Reshaping a nanobody against a Knr4/Smi1-like protein

The target is a Knr4/Smi1-like domain-containing protein from Acetivibrio clariflavus: MKVKDFINEINSIYPDIDKNEVASDVLISEKEKSLGYKLPKSFKTFLKEFSNGIMLLDAEPIGGVGEDDDSPCGSIFLASSQIKKSIINIIPTKETITPDKLIAFSLYDAMDSANNFWVFICDKEYTDNEYRVGLISQYTEDIVVVLDSFEEWLTVFWNANKDSDDAVSVFHSMYKTWEEREDLLRPDWRNQD

The binder is a nanobody that starts as: QVQLVESGGGLVQAGGSLRLSCAASGYLSSDYVVGWFRQAPGKEREGVAAMLFVFDFPLYADSVKGRFTISRDKGKNTVYLQMDSLKPEDTATYYCAARTLRSGRGGYAQWGQGTQVTVSS

Predicted structure:
Amino acid sequence: MKVKDFINEINSIYPDIDKNEVASDVLISEKEKSLGYKLPKSFKTFLKEFSNGIMLLDAEPIGGVGEDDDSPCGSIFLASSQIKKSIINIIPTKETITPDKLIAFSLYDAMDSANNFWVFICDKEYTDNEYRVGLISQYTEDIVVVLDSFEEWLTVFWNANKDSDDAVSVFHSMYKTWEEREDLLRPDWRNQD
Amino acid sequence: QVQLVESGGGLVQAGGSLRLSCAASGYLSSDYVVGWFRQAPGKEREGVAAMLFVFDFPLYADSVKGRFTISRDKGKNTVYLQMDSLKPEDTATYYCAARTLRSGRGGYAQWGQGTQVTVSS
Repeated sequence: MKVKDFINEINSIYPDIDKNEVASDVLISEKEKSLGYKLPKSFKTFLKEFSNGIMLLDAEPIGGVGEDDDSPCGSIFLASSQIKKSIINIIPTKETITPDKLIAFSLYDAMDSANNFWVFICDKEYTDNEYRVGLISQYTEDIVVVLDSFEEWLTVFWNANKDSDDAVSVFHSMYKTWEEREDLLRPDWRNQD
Repeated sequence: QVQLVESGGGLVQAGGSLRLSCAASGYLSSDYVVGWFRQAPGKEREGVAAMLFVFDFPLYADSVKGRFTISRDKGKNTVYLQMDSLKPEDTATYYCAARTLRSGRGGYAQWGQGTQVTVSS
């Protein structure tokens, strides 16, 4: 789904959602300069038209721009500030990348989160800077999930949550499904467990 | 709610090939898993292949590995099963099924009605 459609739908279904102040173009440009990368157009639209960082439905933290206290979940940052490994494996694609090419946009503390965080994979030039998105495991410091874009990340999140009374960390389920992937060949039309 | 329709089944000689299609009536976002299953008369339904959409990752049963290929056309909202080097033991009704990665209760909630594959010796 497009980011503007996400914004319209989430505001319609959750009119009282606890949003932050939106980001200015100046604040975004200053952050891009500090990171050394342009942000995805879709992510900039999210920051400018929806919220400068947010705890999305109490399930997924999204970082903002500016200082850490300008956003409820802190400011986005280069993964090189926290990742100890010099080379990160992108497990699904068998590629490698250095952490100075990764922008962390989901900011859970490893102690308080599902032990993972999301990054923009700034490996090359993309149309409108719509980088692939990766999930980093805190245990291996490798990328264990790859999505095509931030708009795909929003689509996955929204499809899991849009008609639910309770927010769901669908991305934790993605990681668990990867770990248990051999069970997907079991034809169990009734969930017994 | 997604509805699934299989097509591409038929009669083929041993060593031949078929391509099955699973067309979805609704959008299959990255939080879906689509599996191919088969059931021969008098046997239990068994998994053949699965595609984890979020990972673009195929999984295969050992009995079909190297002969079958699962693939996806995101633009057409369709999953394919390419079946090469077919054997008489591959004769079955083939079903596609979908599940979401939503919380707690896993399972294939949506099933197609099936397509018959018959492999003659």

The site spans a target strand around V145, a helical surface carrying M174, W178 and L184, and the loop that follows. The binder's second variable loop, CDR2, lays hydrophobic side chains across the strand and helices. CDR3 reaches target A160, M174 and L184, and the framework rests against target P187. Numbering runs sequentially along each chain, without an antibody scheme.

Every structure and effect described here comes from computer prediction, not measurement. Each mutant carries swaps in the binder and is compared with the parent sequence, the best design so far.

Is V54F+L101I+Y108I expected to increase the binder's affinity for the target? Yes, an increase is expected, and this mutant becomes the parent sequence. In CDR2, V54 reaches only target M174, while the larger F54 adds L147 and V156, plausibly covering more of a hydrophobic patch. In CDR3, I101 stays against target S173, M174 and T177 but lacks the backbone hydrogen bond of L101. I108 trades the tyrosine's hydrogen bond to target L184 for contact with Q192, and binder V33, F37 and A97 now meet target W189. The credit cannot be assigned to any one swap.

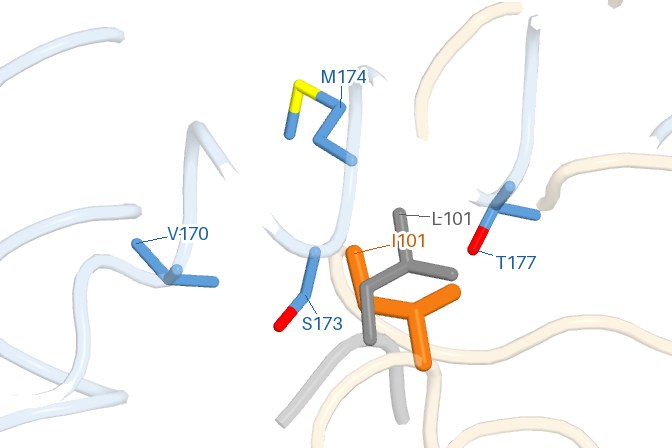
L101I beside target S173, M174 and T177, with the old side chain gray, the new one orange and target residues blue. The close-ups each come from a single predicted structure, whose polar contacts are dashed; a bond that most other predictions lack is treated as absent in the text.

What does L59D do to the strength of the complex? It is predicted to weaken it greatly. L59 in CDR2 lies against target R181 and L184. An aspartate might seem a natural partner for arginine, but the mutant cannot be placed reliably on the target. Nonpolar contact with the leucine and the arginine's carbon stem probably matters more here than charge.

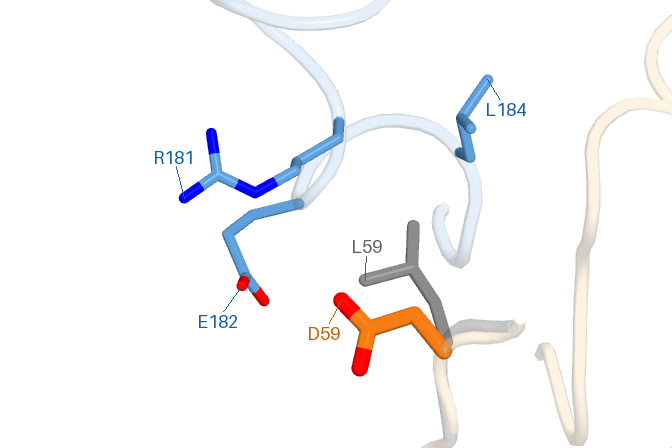
L59D, overlaid on the parent's pose, near target R181, E182 and L184.

Would the F54I mutant bind less well than the parent sequence? Yes, it is predicted to bind less well. F54 spans target L147, V156 and M174, whereas the mutant's binding position is uncertain. Isoleucine is also hydrophobic, so the loss suggests that the ring's reach or flat shape matters.

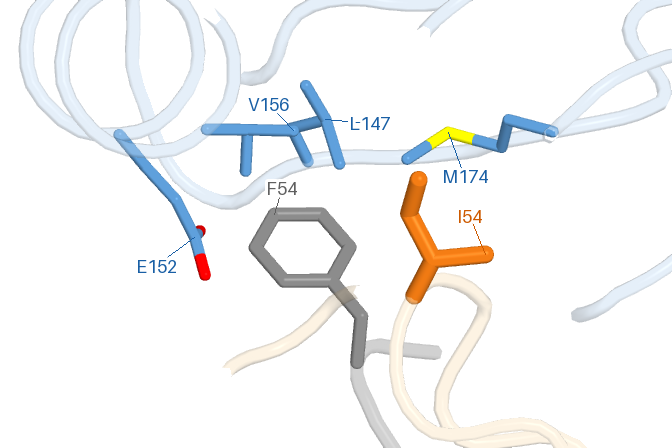
F54I, overlaid on the parent's pose, near target L147, V156 and M174.

Should we expect higher affinity from F54L+F57Y+I108L? No, a decrease is expected. The swaps remove the ring at 54, add a hydroxyl to the ring beside target W178 and R181, and reshape the side chain touching target Q192. No dependable arrangement emerges to show the new contacts. Losing F54 is a plausible cause, given F54I, but the other swaps may contribute.

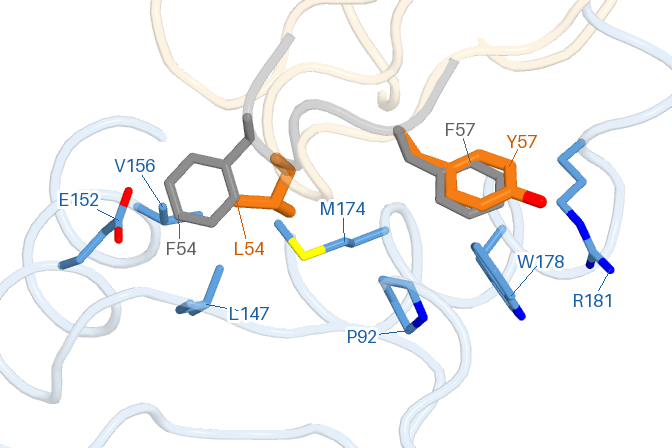
F54L and F57Y, overlaid on the parent's pose, with target L147, M174, W178 and R181.

How does A50V+F57Y+A97N affect the strength of the complex? Nothing notable is predicted, and the parent sequence stays. V50 in CDR2 settles against target L184 and L185, which alanine only grazes. Y57 keeps target W178 but leaves R181. In CDR3, N97 gives up the alanine's contact with target W189, as do binder V33 and F37. Gains and losses may cancel.

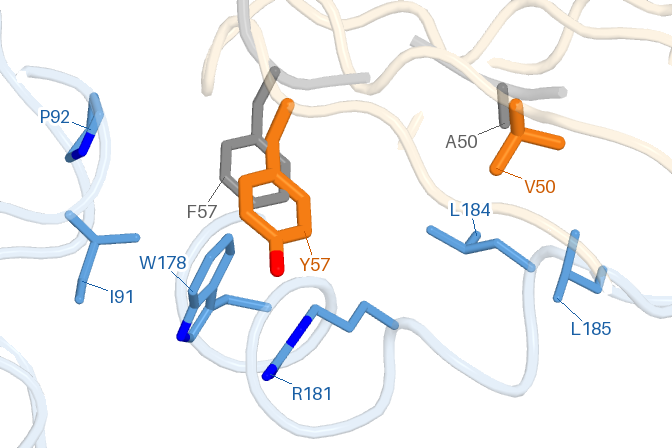
F57Y and A50V with target W178, R181, L184 and L185.

Would F55M bind less well than the parent sequence? No, it is predicted to bind far better, and the swap is carried forward. F55 in CDR2 touches target V145 and M174, while M55 touches target P92, V145 and W178. Its neighbors adjust too: L52 gains target W178, and F54 exchanges target V156 for V145. A flexible, unbranched methionine seems to fit this hydrophobic spot better than a rigid ring.

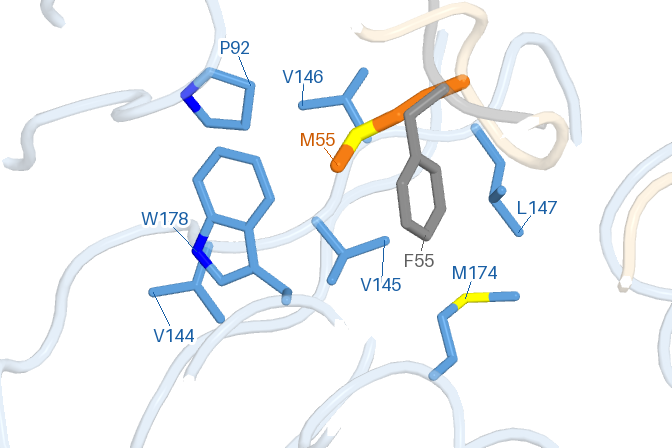
F55M among target P92, V145, M174 and W178.

Is S30P+F57S+A109L expected to raise affinity? No, a large decrease is expected. In the parent sequence, S30 in CDR1 hydrogen bonds to target E152, and F57 rests on target P92 and W178. A109 in CDR3 sits against target W189 and pairs its backbone with that of R190. Proline removes the hydroxyl, serine removes the ring and leucine adds bulk. Any of these could hurt, and the modelled complex is too uncertain to tell which.

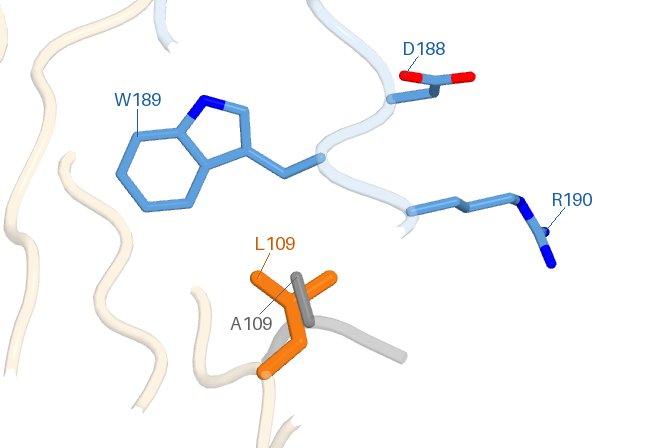
A109L with target D188, W189 and R190.

What does R105G+A109V do to the complex? The prediction is weaker binding. R105 in CDR3 forms salt bridges with target D183 and D188, despite the nearby positive charge of R186, and glycine loses both. V109 still touches target W189, but its backbone hydrogen bond goes to N191 instead of R190. Either the lost charge pairing or the shifted backbone contact could be responsible.

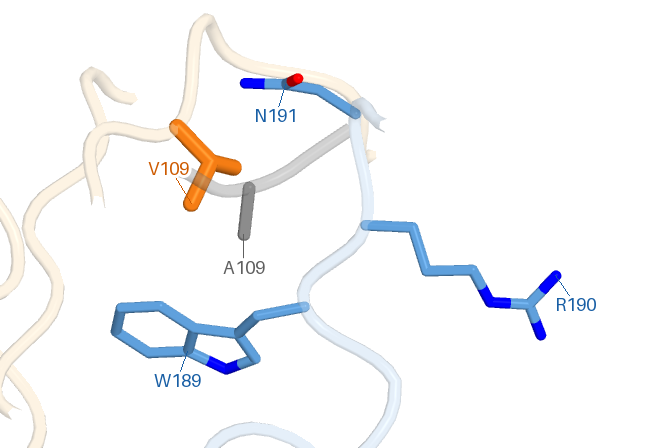
A109V beside target W189, R190 and N191.

Would S29Y+L52V+F57I bind less well than the parent sequence? Yes, far less well, according to the prediction. Y29 in CDR1 gains packing against target T155 and N159. However, shortening L52 to valine forfeits target W178 and L184, and M55 loses target P92. I57 keeps the ring's partners. Thinner CDR2 packing may outweigh what the tyrosine adds.

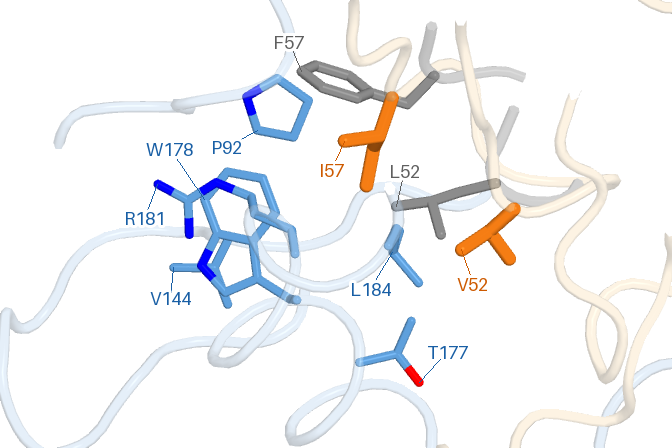
F57I and L52V with target P92, T177, W178 and L184.

Is Y27S+F57Y expected to increase affinity? Yes, an increase is expected, and both swaps join the parent sequence. Position 27 in CDR1 makes no lasting target contact before or after, and Y57 lies on target P92 and W178 just as phenylalanine does. Binder R102 gains target V170, but the contacts do not clearly explain the improvement. F57Y also appears in two earlier mutants that bring no gain, so it cannot take the credit alone.

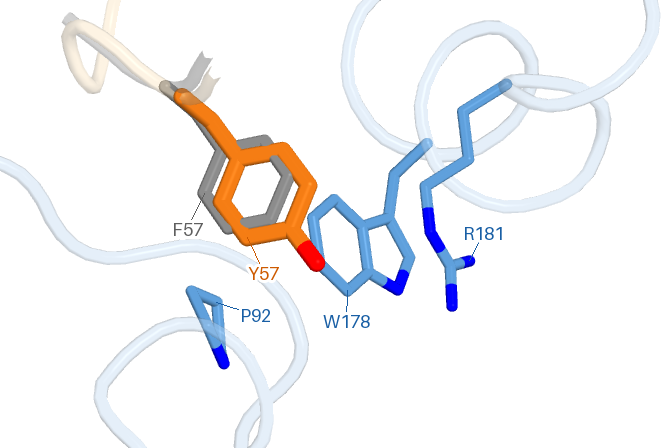
F57Y beside target P92, W178 and R181.

What happens to the strength of the complex with Y32M+L59I+A109V? It is predicted to fall. Position 32 in CDR1 has no consistent target partner in either form. I59 keeps target R181 and trades L184 for L185, while V109 again moves its hydrogen bond to target N191. Binder L52 also loses target W178. Several small disturbances may add up.

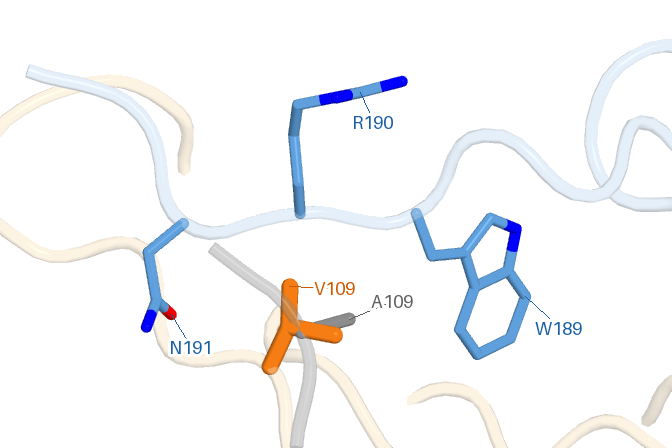
A109V with target W189, R190 and N191.

Would V33T+G107V hold the target less well than the parent sequence? Yes, much weaker binding is predicted. The local contacts hardly explain it: T33 in CDR1 keeps target L184 and W189, and position 107 in CDR3 still only brushes target R190. Elsewhere, R105 loses its salt bridge to target D188, and I101 loses target T177. A hydroxyl in nonpolar surroundings may be costly, or valine may restrict a loop shape that glycine allows.

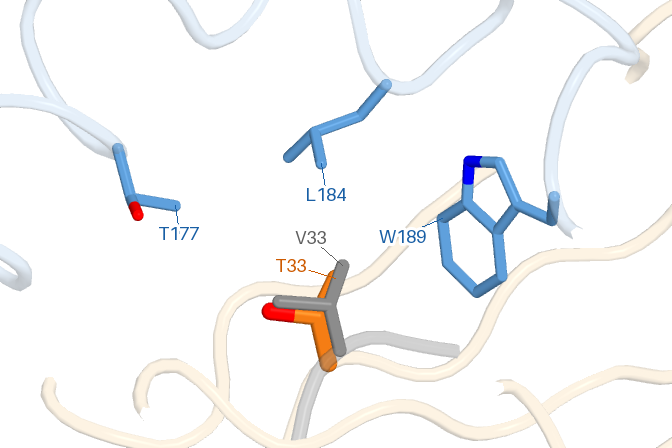
V33T near target T177, L184 and W189.

Can we expect R102G+G104R+A109V to improve affinity? No, a large drop is expected. All three swaps lie in CDR3. R104 gains a salt bridge to target D166, but G102 only skims target A160 and V170, where the arginine packs. V109 again bonds to target N191, and R105 loses its bridge to target D183. The new charge pair apparently cannot make up for changes along the rest of the loop.

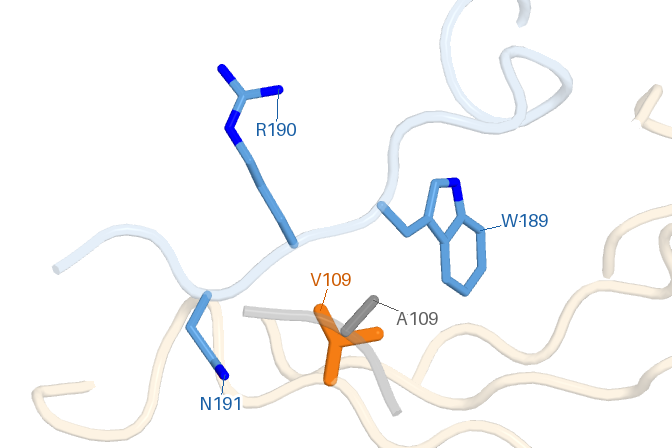
A109V next to target W189, R190 and N191.

What does S30K+F54I+R102L do to the strength of the complex? It weakens it greatly in the prediction. K30 replaces a hydrogen bond with salt bridges to target D148 and E152, and L102 keeps target A160 and V170. I54 retains target M174 but trades V145 for L147, while L52 loses target L184. F54I is a reasonable suspect because it is unfavorable alone, though the contacts do not explain the size of this loss.

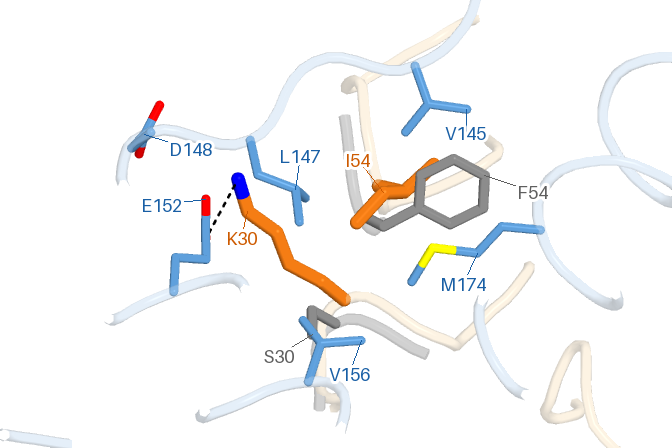
F54I and S30K with target V145, L147, D148, E152 and M174.

Would V34L+G35M+L59Y bind less well than the parent sequence? Yes, it is predicted to bind far less well. V34 and G35 in CDR1 make only glancing contact with target W189, and L59 fits against target R181 and L184. All three grow larger, and no trustworthy placement results. Crowding at the interface or within the nanobody is a possible cause.

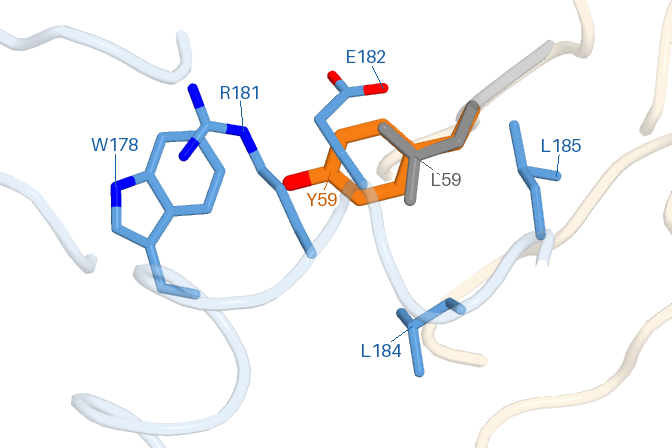
L59Y, overlaid on the parent's pose, near target R181, L184 and L185.

Is L59I alone expected to increase affinity? No, essentially no change is expected, and the swap is not kept. Isoleucine holds target R181 and exchanges L184 for L185, apparently an even trade between similar nonpolar contacts. This suggests that the loss with Y32M+L59I+A109V involves the other two swaps.

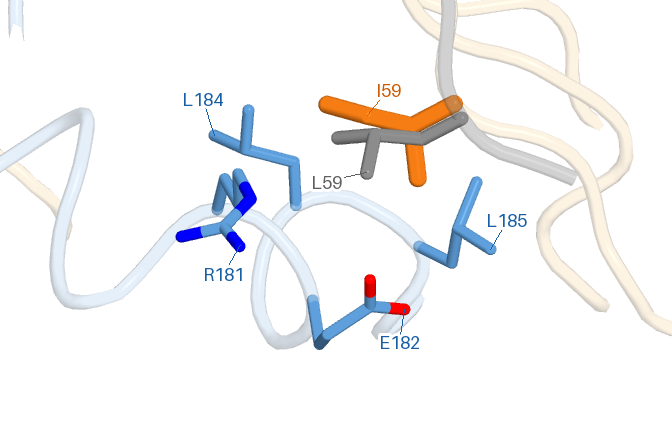
L59I beside target R181, L184 and L185.

The best design carries Y27S+V54F+F55M+F57Y+L101I+Y108I and is predicted to bind far better than the starting nanobody, with a confidently modelled interface. Its sequence is: QVQLVESGGGLVQAGGSLRLSCAASGSLSSDYVVGWFRQAPGKEREGVAAMLFFMDYPLYADSVKGRFTISRDKGKNTVYLQMDSLKPEDTATYYCAARTIRSGRGGIAQWGQGTQVTVSS

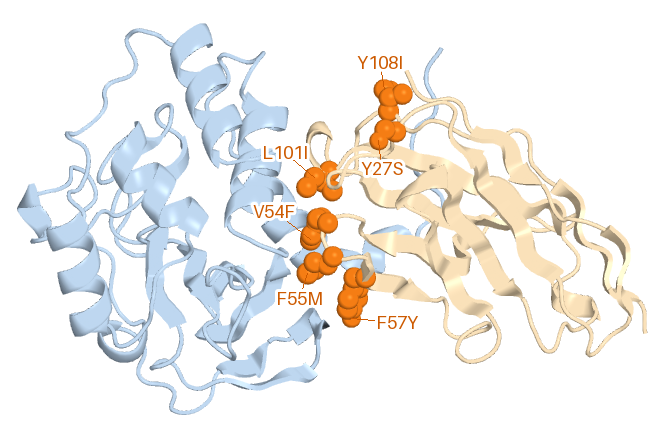
The final complex, with the target pale blue, the binder pale orange and the side chains that differ from the start as orange spheres.

Against this target, the predictions favor a closely fitted, largely hydrophobic CDR2. That means a phenylalanine at 54 against target V145 and M174, and a flexible methionine at 55 reaching target P92, V145, V146 and W178. Position 59 suits a medium nonpolar side chain, either leucine or isoleucine. Single swaps support these three choices. Combined swaps suggest, less directly, keeping leucine at 52 and an aromatic ring at 57, both against target W178.

Beyond CDR2, the favored design surrounds target W189 with binder V33, F37, A97, A109 and W111, sets I101 against target M174 and I108 against target R190 and Q192, and pairs a positive R105 with target D183 and D188. Alanine looks safest at 109, since every mutant that enlarges it fares worse, though always alongside other swaps. The predictions argue against aspartate at 59, smaller side chains at 52, 54 and 57, added bulk at 34, 35 and 59 together, and new salt bridges that come with a loss of existing packing.